# A helical minibinder for Gilvimarinus TusC

The starting design was a 66-residue, three-helix minibinder modelled against TusC, a sulfurtransferase complex subunit from Gilvimarinus. All structures and binding effects described here came from computation rather than experiment.

Target sequence: MKSILCISRHSPYGNALAREALEAVLAAAAFEQNIALLLMDDGVWQLKDQQQPLAGIQKSVARNLSALEMFGVETVYAHQPSAHQRGLSAQAICIDTVQWLTDDQVRQLISQHDHLLSF

Starting design: GRREELDRELASAIEIIRDIAERHDEEAAEKLREIIAVLERGPGRPSRTVIAAMFRALLRIFRRRR

Here is the predicted structure of the unmutated complex.
């Protein structure tokens, strides 16, 4: 079975790209595909723990991100420099399944997968 | 270049959806296979929006079967 890496680079604000990427990951995982998720660039904002009620696209992203483990996606990869550059604290994130990656580790992760999807 | 990278990603997405459709749910999977056949015969490449809609449809199929 070929391995798939989905790279999500967009914040949950302003458009549907983050939601679409998460729905692709959930769909593939639900149908037993070997899929993993990497958040980088503005996509790391999807991890931010929100204290206010969420609405619309943001609510969908938070719900789907929390559901990943149930669908068998046990780890969410995240690019540490992207989060550092944006001031996102590792203690202020909404899930506990994140594995933070350096630039070299991202390069290794990409090389380990047969297919890339980028939303 | 960038166009070639996008083309590879779209082709990978179609391959993934096709693989799922061939292995699961005969009725709903048949509809997705028909959509894929139409897209492959047409000029150009399917948009990212179409691909996203197809994954969303798969997810709805999964949720209905539970």
């Amino acid at each position: 079975m070929k391995s798939i890496l989905c790279i999500s680079r967009h914040s949950p604000y302003g458009n549907a790209l983050a939601r679409e990427a998460l729905e692709a990951v959930l769909a593939a995982a639900a149908f037993e595909q070997n899929i993993a998720l990497l958040l980088m660039d503005d996509g790391v904002w999807q991890l931010k723990d929100q204290q206010q009620p969420l609405a619309g696209i943001q609510k969908s992203v938070a719900r789907n991100l929390s559901a990943l483990e149930m669908f068998g996606v046990e780890t969410v990869y995240a690019h540490q420099p992207s989060a550092h550059q944006r001031g996102l604290s590792a203690q202020a994130i909404c899930i506990d399944t994140v594995q933070w990656l350096t630039d070299d580790q991202v390069r290794q992760l990409i090389s380990q997968h047969d297919h890339l999807l980028s939303f | 270049g960038r166009r070639e990278e996008l083309d590879r990603e779209l082709a990978s997405a179609i391959e993934i959806i096709r693989d799922i459709a061939e292995r699961h749910d005969e009725e709903a999977a048949e509809k997705l296979r028909e959509i894929i056949a139409v897209l492959e015969r047409g000029p150009g490449r399917p948009s990212r929006t179409v691909i996203a809609a197809m994954f969303r449809a798969l997810l709805r199929i999964f949720r209905r079967r539970r």

Binder helix 1 lay along the target's C-terminal strand, where it met H115, L117 and S118. Binder helix 3 covered a helical stretch of the target running from the charged R19, E20 and E23 to the nonpolar A27, A30 and F31. In each trial, changes were made to the parent sequence, meaning the best design up to that point, and judged against it. Every change was in the binder.

## Helix 3 and the target's helical face

Trial 1 combined A13V with F55R and was predicted to be very harmful. Binder F55, on helix 3, had rested on target A24 and A27, while binder A13, on helix 1, only grazed target L117. The variant could not be placed on the target with confidence. Burying a charged arginine against alanines is a plausible cause, although the larger valine may also have contributed.

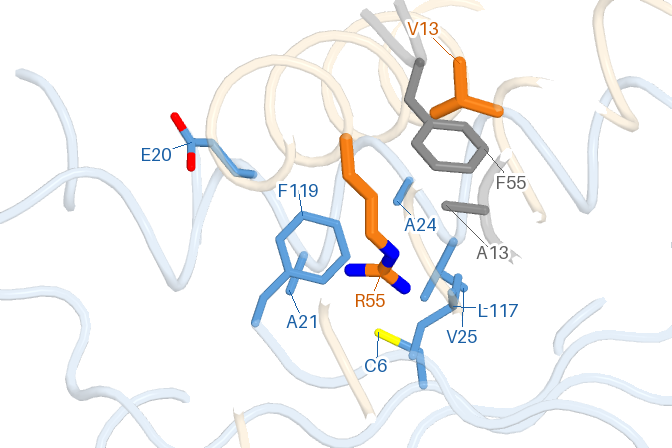
F55R and A13V overlaid on the parent pose near target A24, L117 and F119, with old side chains in gray, new ones in orange and target residues in blue. Dashes in these pictures mark polar contacts in a single prediction; the text follows the consensus of the predictions, so the two can differ.

With R56W in trial 2, computed binding went down sharply. Binder R56 had lain against target E23 and formed a salt bridge with it, despite the nearby positive charge of target R19. Tryptophan gave no reliable pose, perhaps because a bulky neutral ring cannot replace that charge pairing.

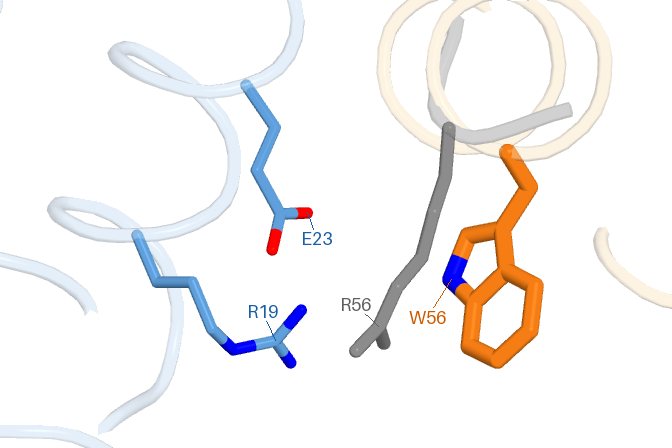
R56W beside target R19 and E23.

Trial 3 paired R56I with F62H, which was predicted to impair binding severely. The changes removed the salt bridge to target E23 and put a more polar ring where binder F62 had nestled among target A30, F31 and F71. No dependable binding mode emerged, and either change could have been responsible.

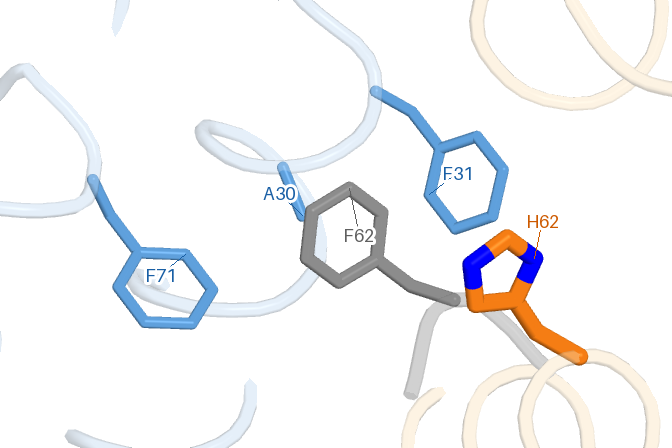
F62H superimposed on the parent pose, with target A30, F31 and F71.

## The terminal strand and the surroundings of target F31

E9Q, in trial 4, was predicted to be helpful. On helix 1, binder E9 had touched target S118 and hydrogen-bonded to its backbone. Glutamine kept those interactions and also reached target L117. Elsewhere, binder E15 gained contact with target H115, and binder L58 with target A27. A neutral amide, able to both donate and accept hydrogen bonds, may suit this strand better than a carboxylate. E9Q entered the parent sequence.

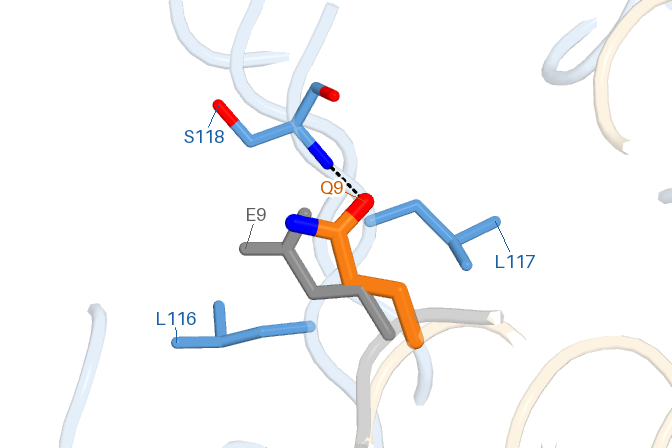
E9Q alongside target L116, L117 and S118.

Trial 5 introduced E5D and L58N, together expected to reduce affinity greatly. Binder E5, on helix 1, had made no lasting contact, whereas binder L58, on helix 3, had leaned on target A27 and F31. The variant's placement was uncertain. Suspicion fell on the polar asparagine in a nonpolar patch, though this trial could not separate the changes.

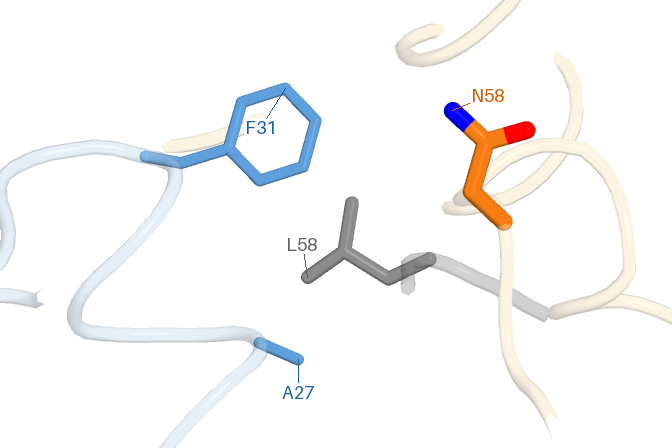
L58N laid onto the parent pose next to target A27 and F31.

In trial 6, A28V was predicted to improve binding. The alanine, on binder helix 2, had no steady contact with the target, but valine reached target F31, and binder D19 gained a hydrogen bond to target Q33. The extra methyl groups probably helped cover the aromatic ring. A28V was carried forward.

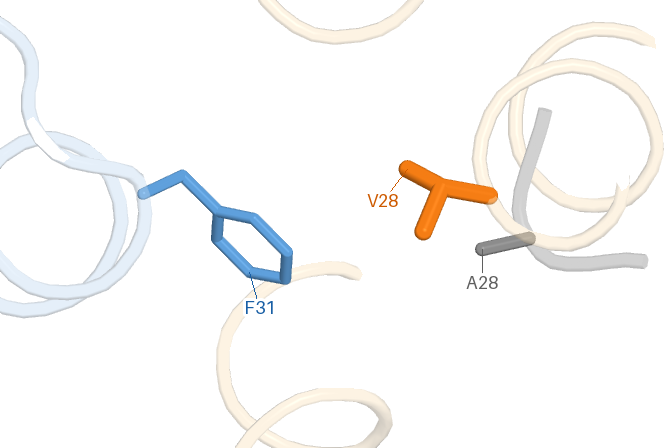
A28V and target F31.

Trial 7 made R48Q and R65Y on helix 3, and computed binding went up. Binder R48 had contacted target L17 and F119, while glutamine touched only F119. Binder position 65 made no steady contact before or after, and the hydrogen bond from binder D19 to target Q33 disappeared. These contacts did not explain the gain. Both changes were kept, with neither credited alone.

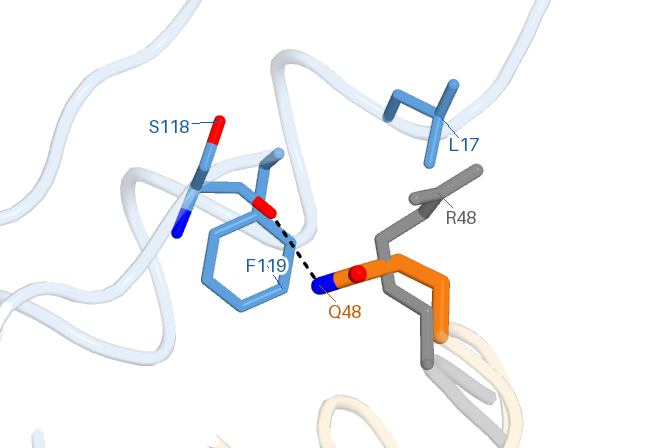
R48Q near target L17, S118 and F119.

F62R, in trial 8, was predicted to be harmful. Like the phenylalanine before it, the arginine lay against target A30 and F31, and it added a hydrogen bond to the A30 backbone. It lost contact with target F71, however. The new bond apparently did not make up for removing a ring from this aromatic corner, and the parent sequence retained F62.

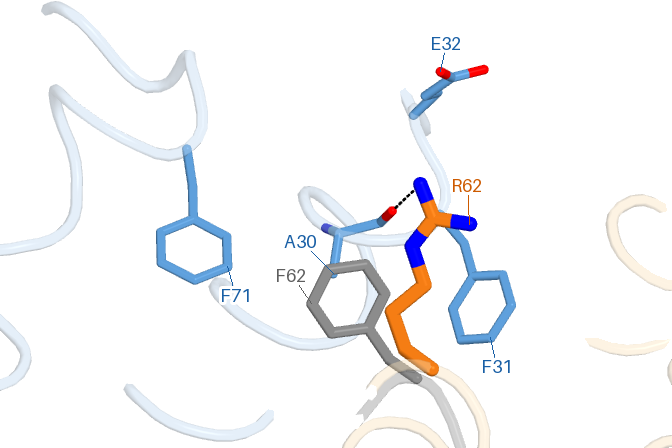
F62R among target A30, F31, E32 and F71.

## Contacts along helices 1 and 3

Trial 9 combined S12A and L58A, and computed binding went down steeply. Binder S12 had touched and hydrogen-bonded to target H115, and binder L58 had covered target A27 and F31. Alanine offers neither serine's hydroxyl nor leucine's reach, so either loss might explain why no convincing pose remained.

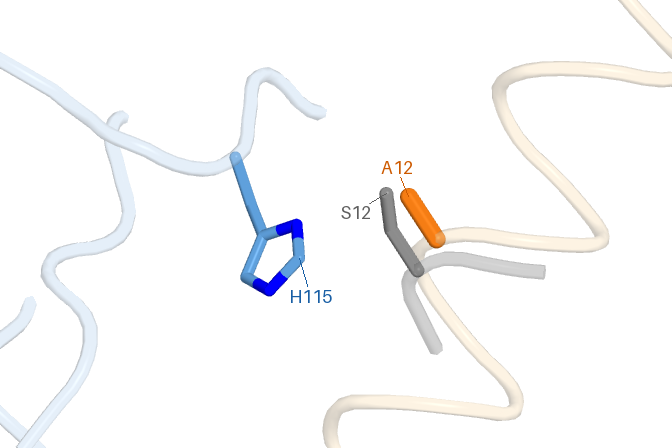
S12A next to target H115.

Q9F and E15K, in trial 10, were expected to reduce affinity by a wide margin. Phenylalanine could not reproduce the side-chain hydrogen bond from binder Q9 to the backbone of target S118. Binder E15 had formed a salt bridge with target K2, so lysine there may have turned attraction into repulsion. The variant had no trustworthy pose in which to check either idea.

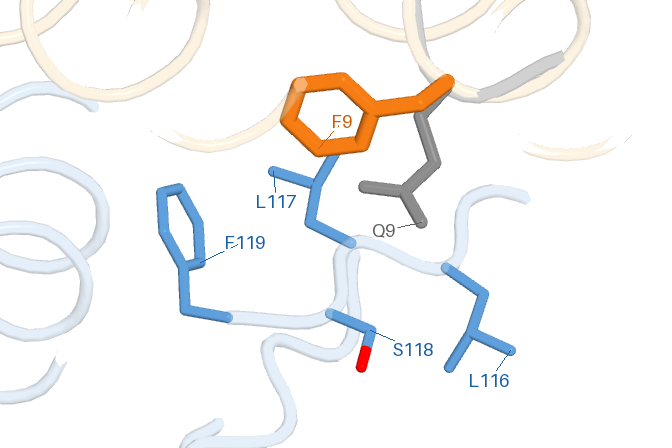
Q9F overlaid on the parent pose along target L116 to F119.

Trial 11 tried Q9M with the reversion Q48R, a pair predicted to be harmless but of no clear benefit. Methionine lost the hydrogen bond to the target S118 backbone and lay against target L117 and F119. Arginine kept target F119, regained target L17 and formed its own bond to the S118 backbone, while binder I16 picked up target L117. Gains and losses may have cancelled, and the parent sequence stayed as it was.

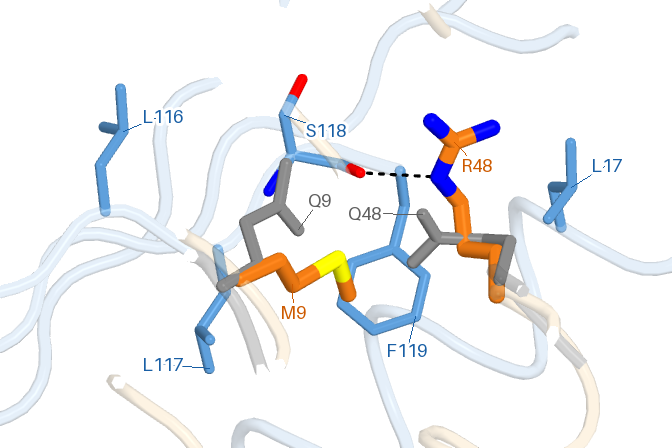
Q9M and Q48R with target L17, L117, S118 and F119.

In trial 12, L59I and I61V were predicted to impair binding. On helix 3, binder L59 had contacted target L26 and A27, whereas isoleucine met target E23 and A27. Binder position 61 only brushed target F31 with either side chain. Isoleucine branches closer to the backbone than leucine and may have fitted this nonpolar surface less well, but its effect was not isolated.

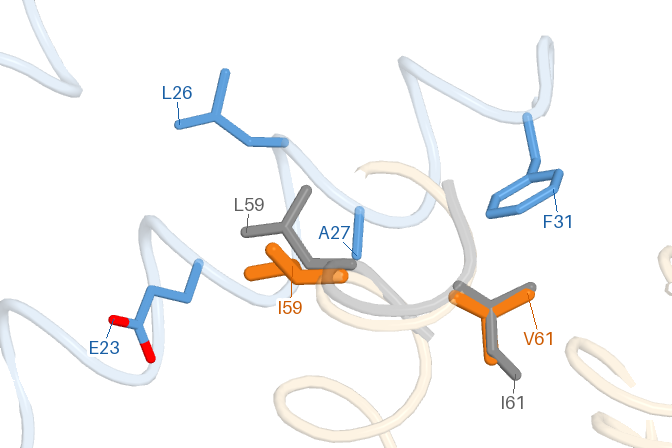
L59I and I61V facing target E23, L26, A27 and F31.

Trial 13, with Q9T and F55Y, was predicted to be highly harmful. In the parent sequence, binder F55 sat against target A24, A27 and L117, a nonpolar site that may not accommodate tyrosine's hydroxyl. Threonine may also have been too short to bond to the target S118 backbone as glutamine had. No reliable complex was obtained.

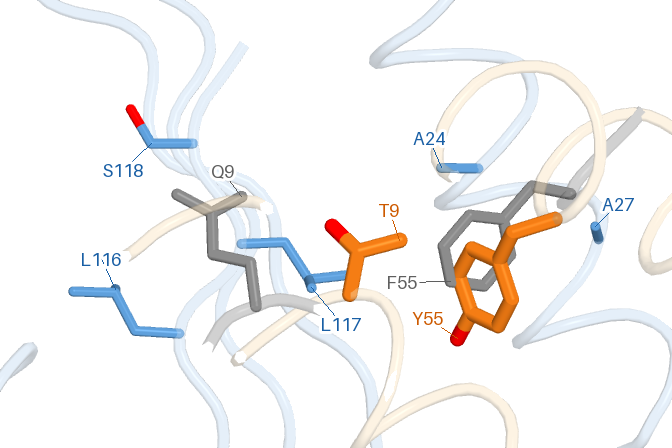
F55Y and Q9T superimposed on the parent pose near target A24, A27, L117 and S118.

Trial 14 paired F55Y with E15N, and computed binding again went far down. Asparagine removed the charge that had paired with target K2, and the binder's position was once more unresolved. Every variant that replaced binder F55 fared badly, which suggested a preference for phenylalanine, although each also carried another change.

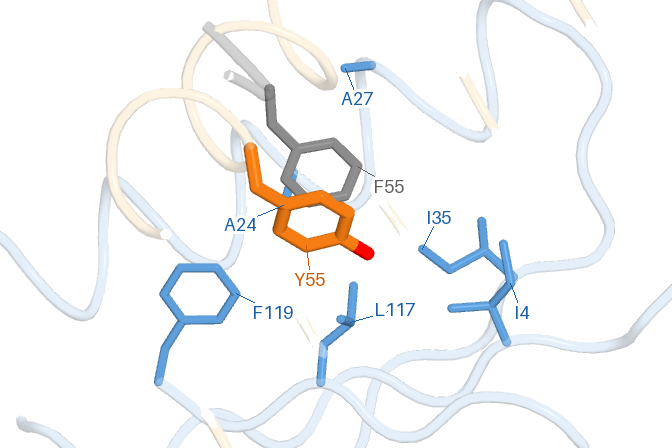
F55Y laid onto the parent pose among target I4, A24, A27, I35, L117 and F119.

R56Q and F62R together, in trial 15, were expected to reduce affinity substantially. Glutamine replaced the salt bridge to target E23 with a hydrogen bond. Binder R62 bonded to the target A30 backbone and lay against target F31, but lacked phenylalanine's packing with target A30 and F71. The setback was larger than for F62R alone, suggesting that the salt bridge was worth more than any relief from repulsion by target R19.

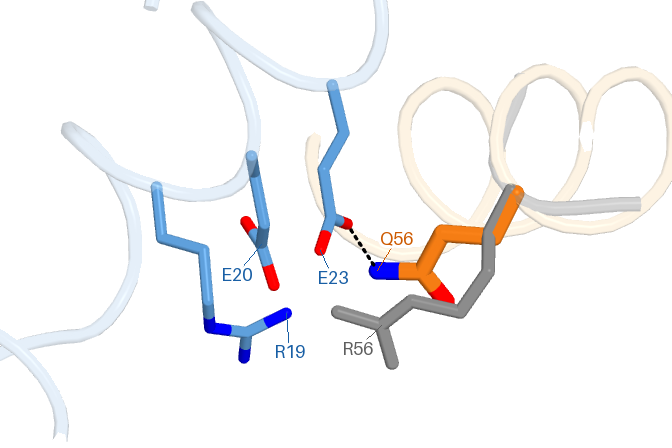
R56Q beside target R19, E20 and E23.

## Around target F31 and F71

Trial 16 introduced H24Q and K31E, which were expected to enhance affinity. Binder position 24, in the loop after helix 1, rested on target F31 as either histidine or glutamine. Binder position 31, on helix 2, had no lasting target contact with either charge. The contacts offered no reason for the improvement. Both changes joined the parent sequence.

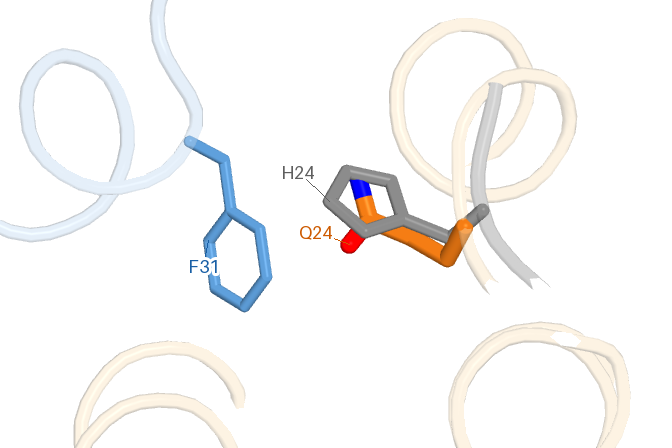
H24Q next to target F31.

With L32V and R63F in trial 17, computed binding went up. Binder position 32, on helix 2, stayed out of steady contact. On helix 3, binder R63 had likewise made none, and phenylalanine only skimmed target F71. So light a touch did not clearly account for the gain, and the changes were carried forward together.

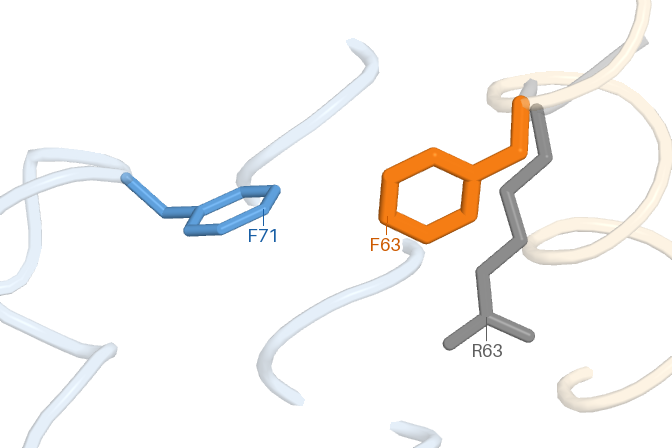
R63F and target F71.

I20Y, in trial 18, was predicted to impair binding severely. Binder I20, on helix 1, had fitted against target F31 and Q33, and with tyrosine there the binder found no well-defined position. The longer, rigid side chain was probably too large for that space.

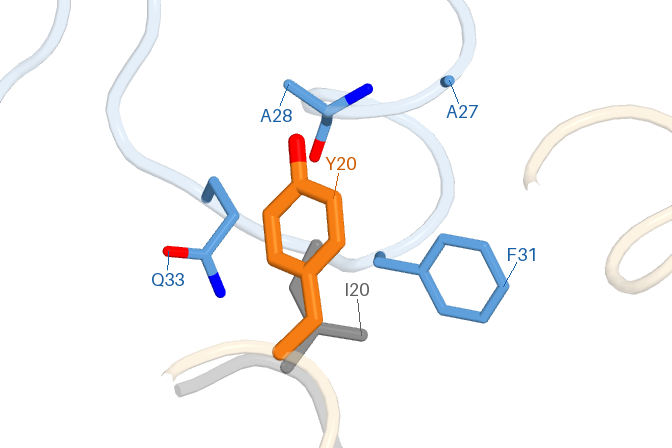
I20Y near target A27, A28, F31 and Q33.

Trial 19 made L58N alone, and it was predicted to be very harmful. Leucine had spanned target A27 and F31, while the asparagine variant could not be placed reliably. This change was therefore enough for a setback like that of trial 5. Together with the variant containing L58A, it suggested that the site called for both bulk and nonpolar character.

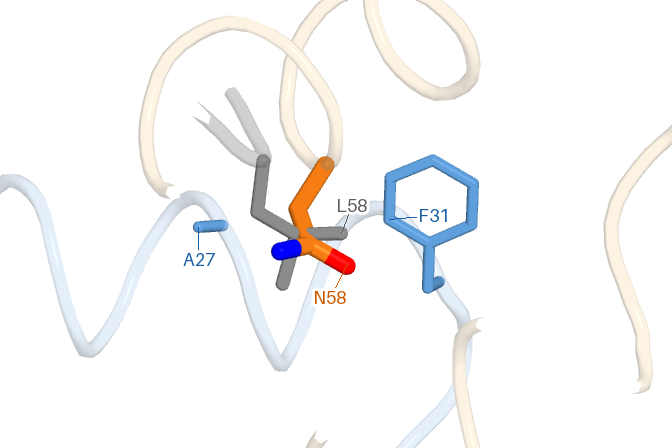
L58N overlaid on the parent pose, facing target A27 and F31.

## The interface as a whole

The best design overall came from trial 17 and carried E9Q, H24Q, A28V, K31E, L32V, R48Q, R63F and R65Y. It was predicted to bind far better than the starting design, and its interface was modelled with confidence.

Final design: GRREELDRQLASAIEIIRDIAERQDEEVAEEVREIIAVLERGPGRPSQTVIAAMFRALLRIFFRYR

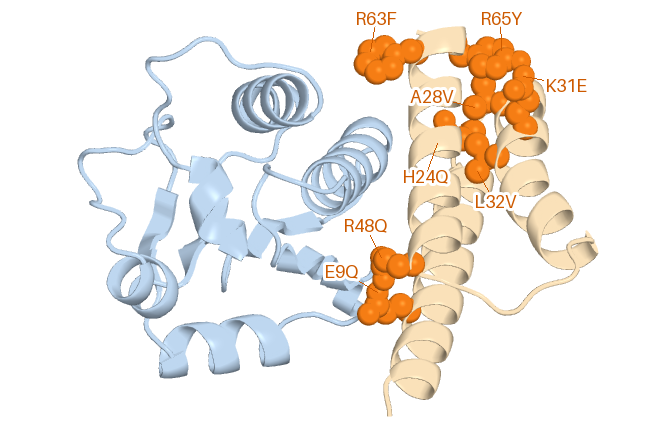
The final complex, with the target in pale blue, the binder in pale orange and side chains that differ from the start as orange spheres.

The predictions favored a close-fitting nonpolar core over target A24, L26, A27, A30 and F31. On the binder, that meant phenylalanine at 55 and 62, leucine at 58 and 59, and isoleucine at 20. Single changes supported this at 20, 58 and 62, while the evidence at 55 and 59 came from paired changes. Valine was preferred to alanine at binder position 28, although its contact with target F31 was not among those in the final model.

Around that core, the predictions favored matched polar groups: arginine at binder position 56 opposite target E23, and glutamine over glutamate at binder position 9 beside the target S118 backbone. Less directly, they supported keeping binder S12 against target H115 and binder E15 against target K2. They argued against putting charged or polar side chains in the core, shrinking its leucines, crowding binder position 20 with a large ring, or giving up the positive charge that faced target E23.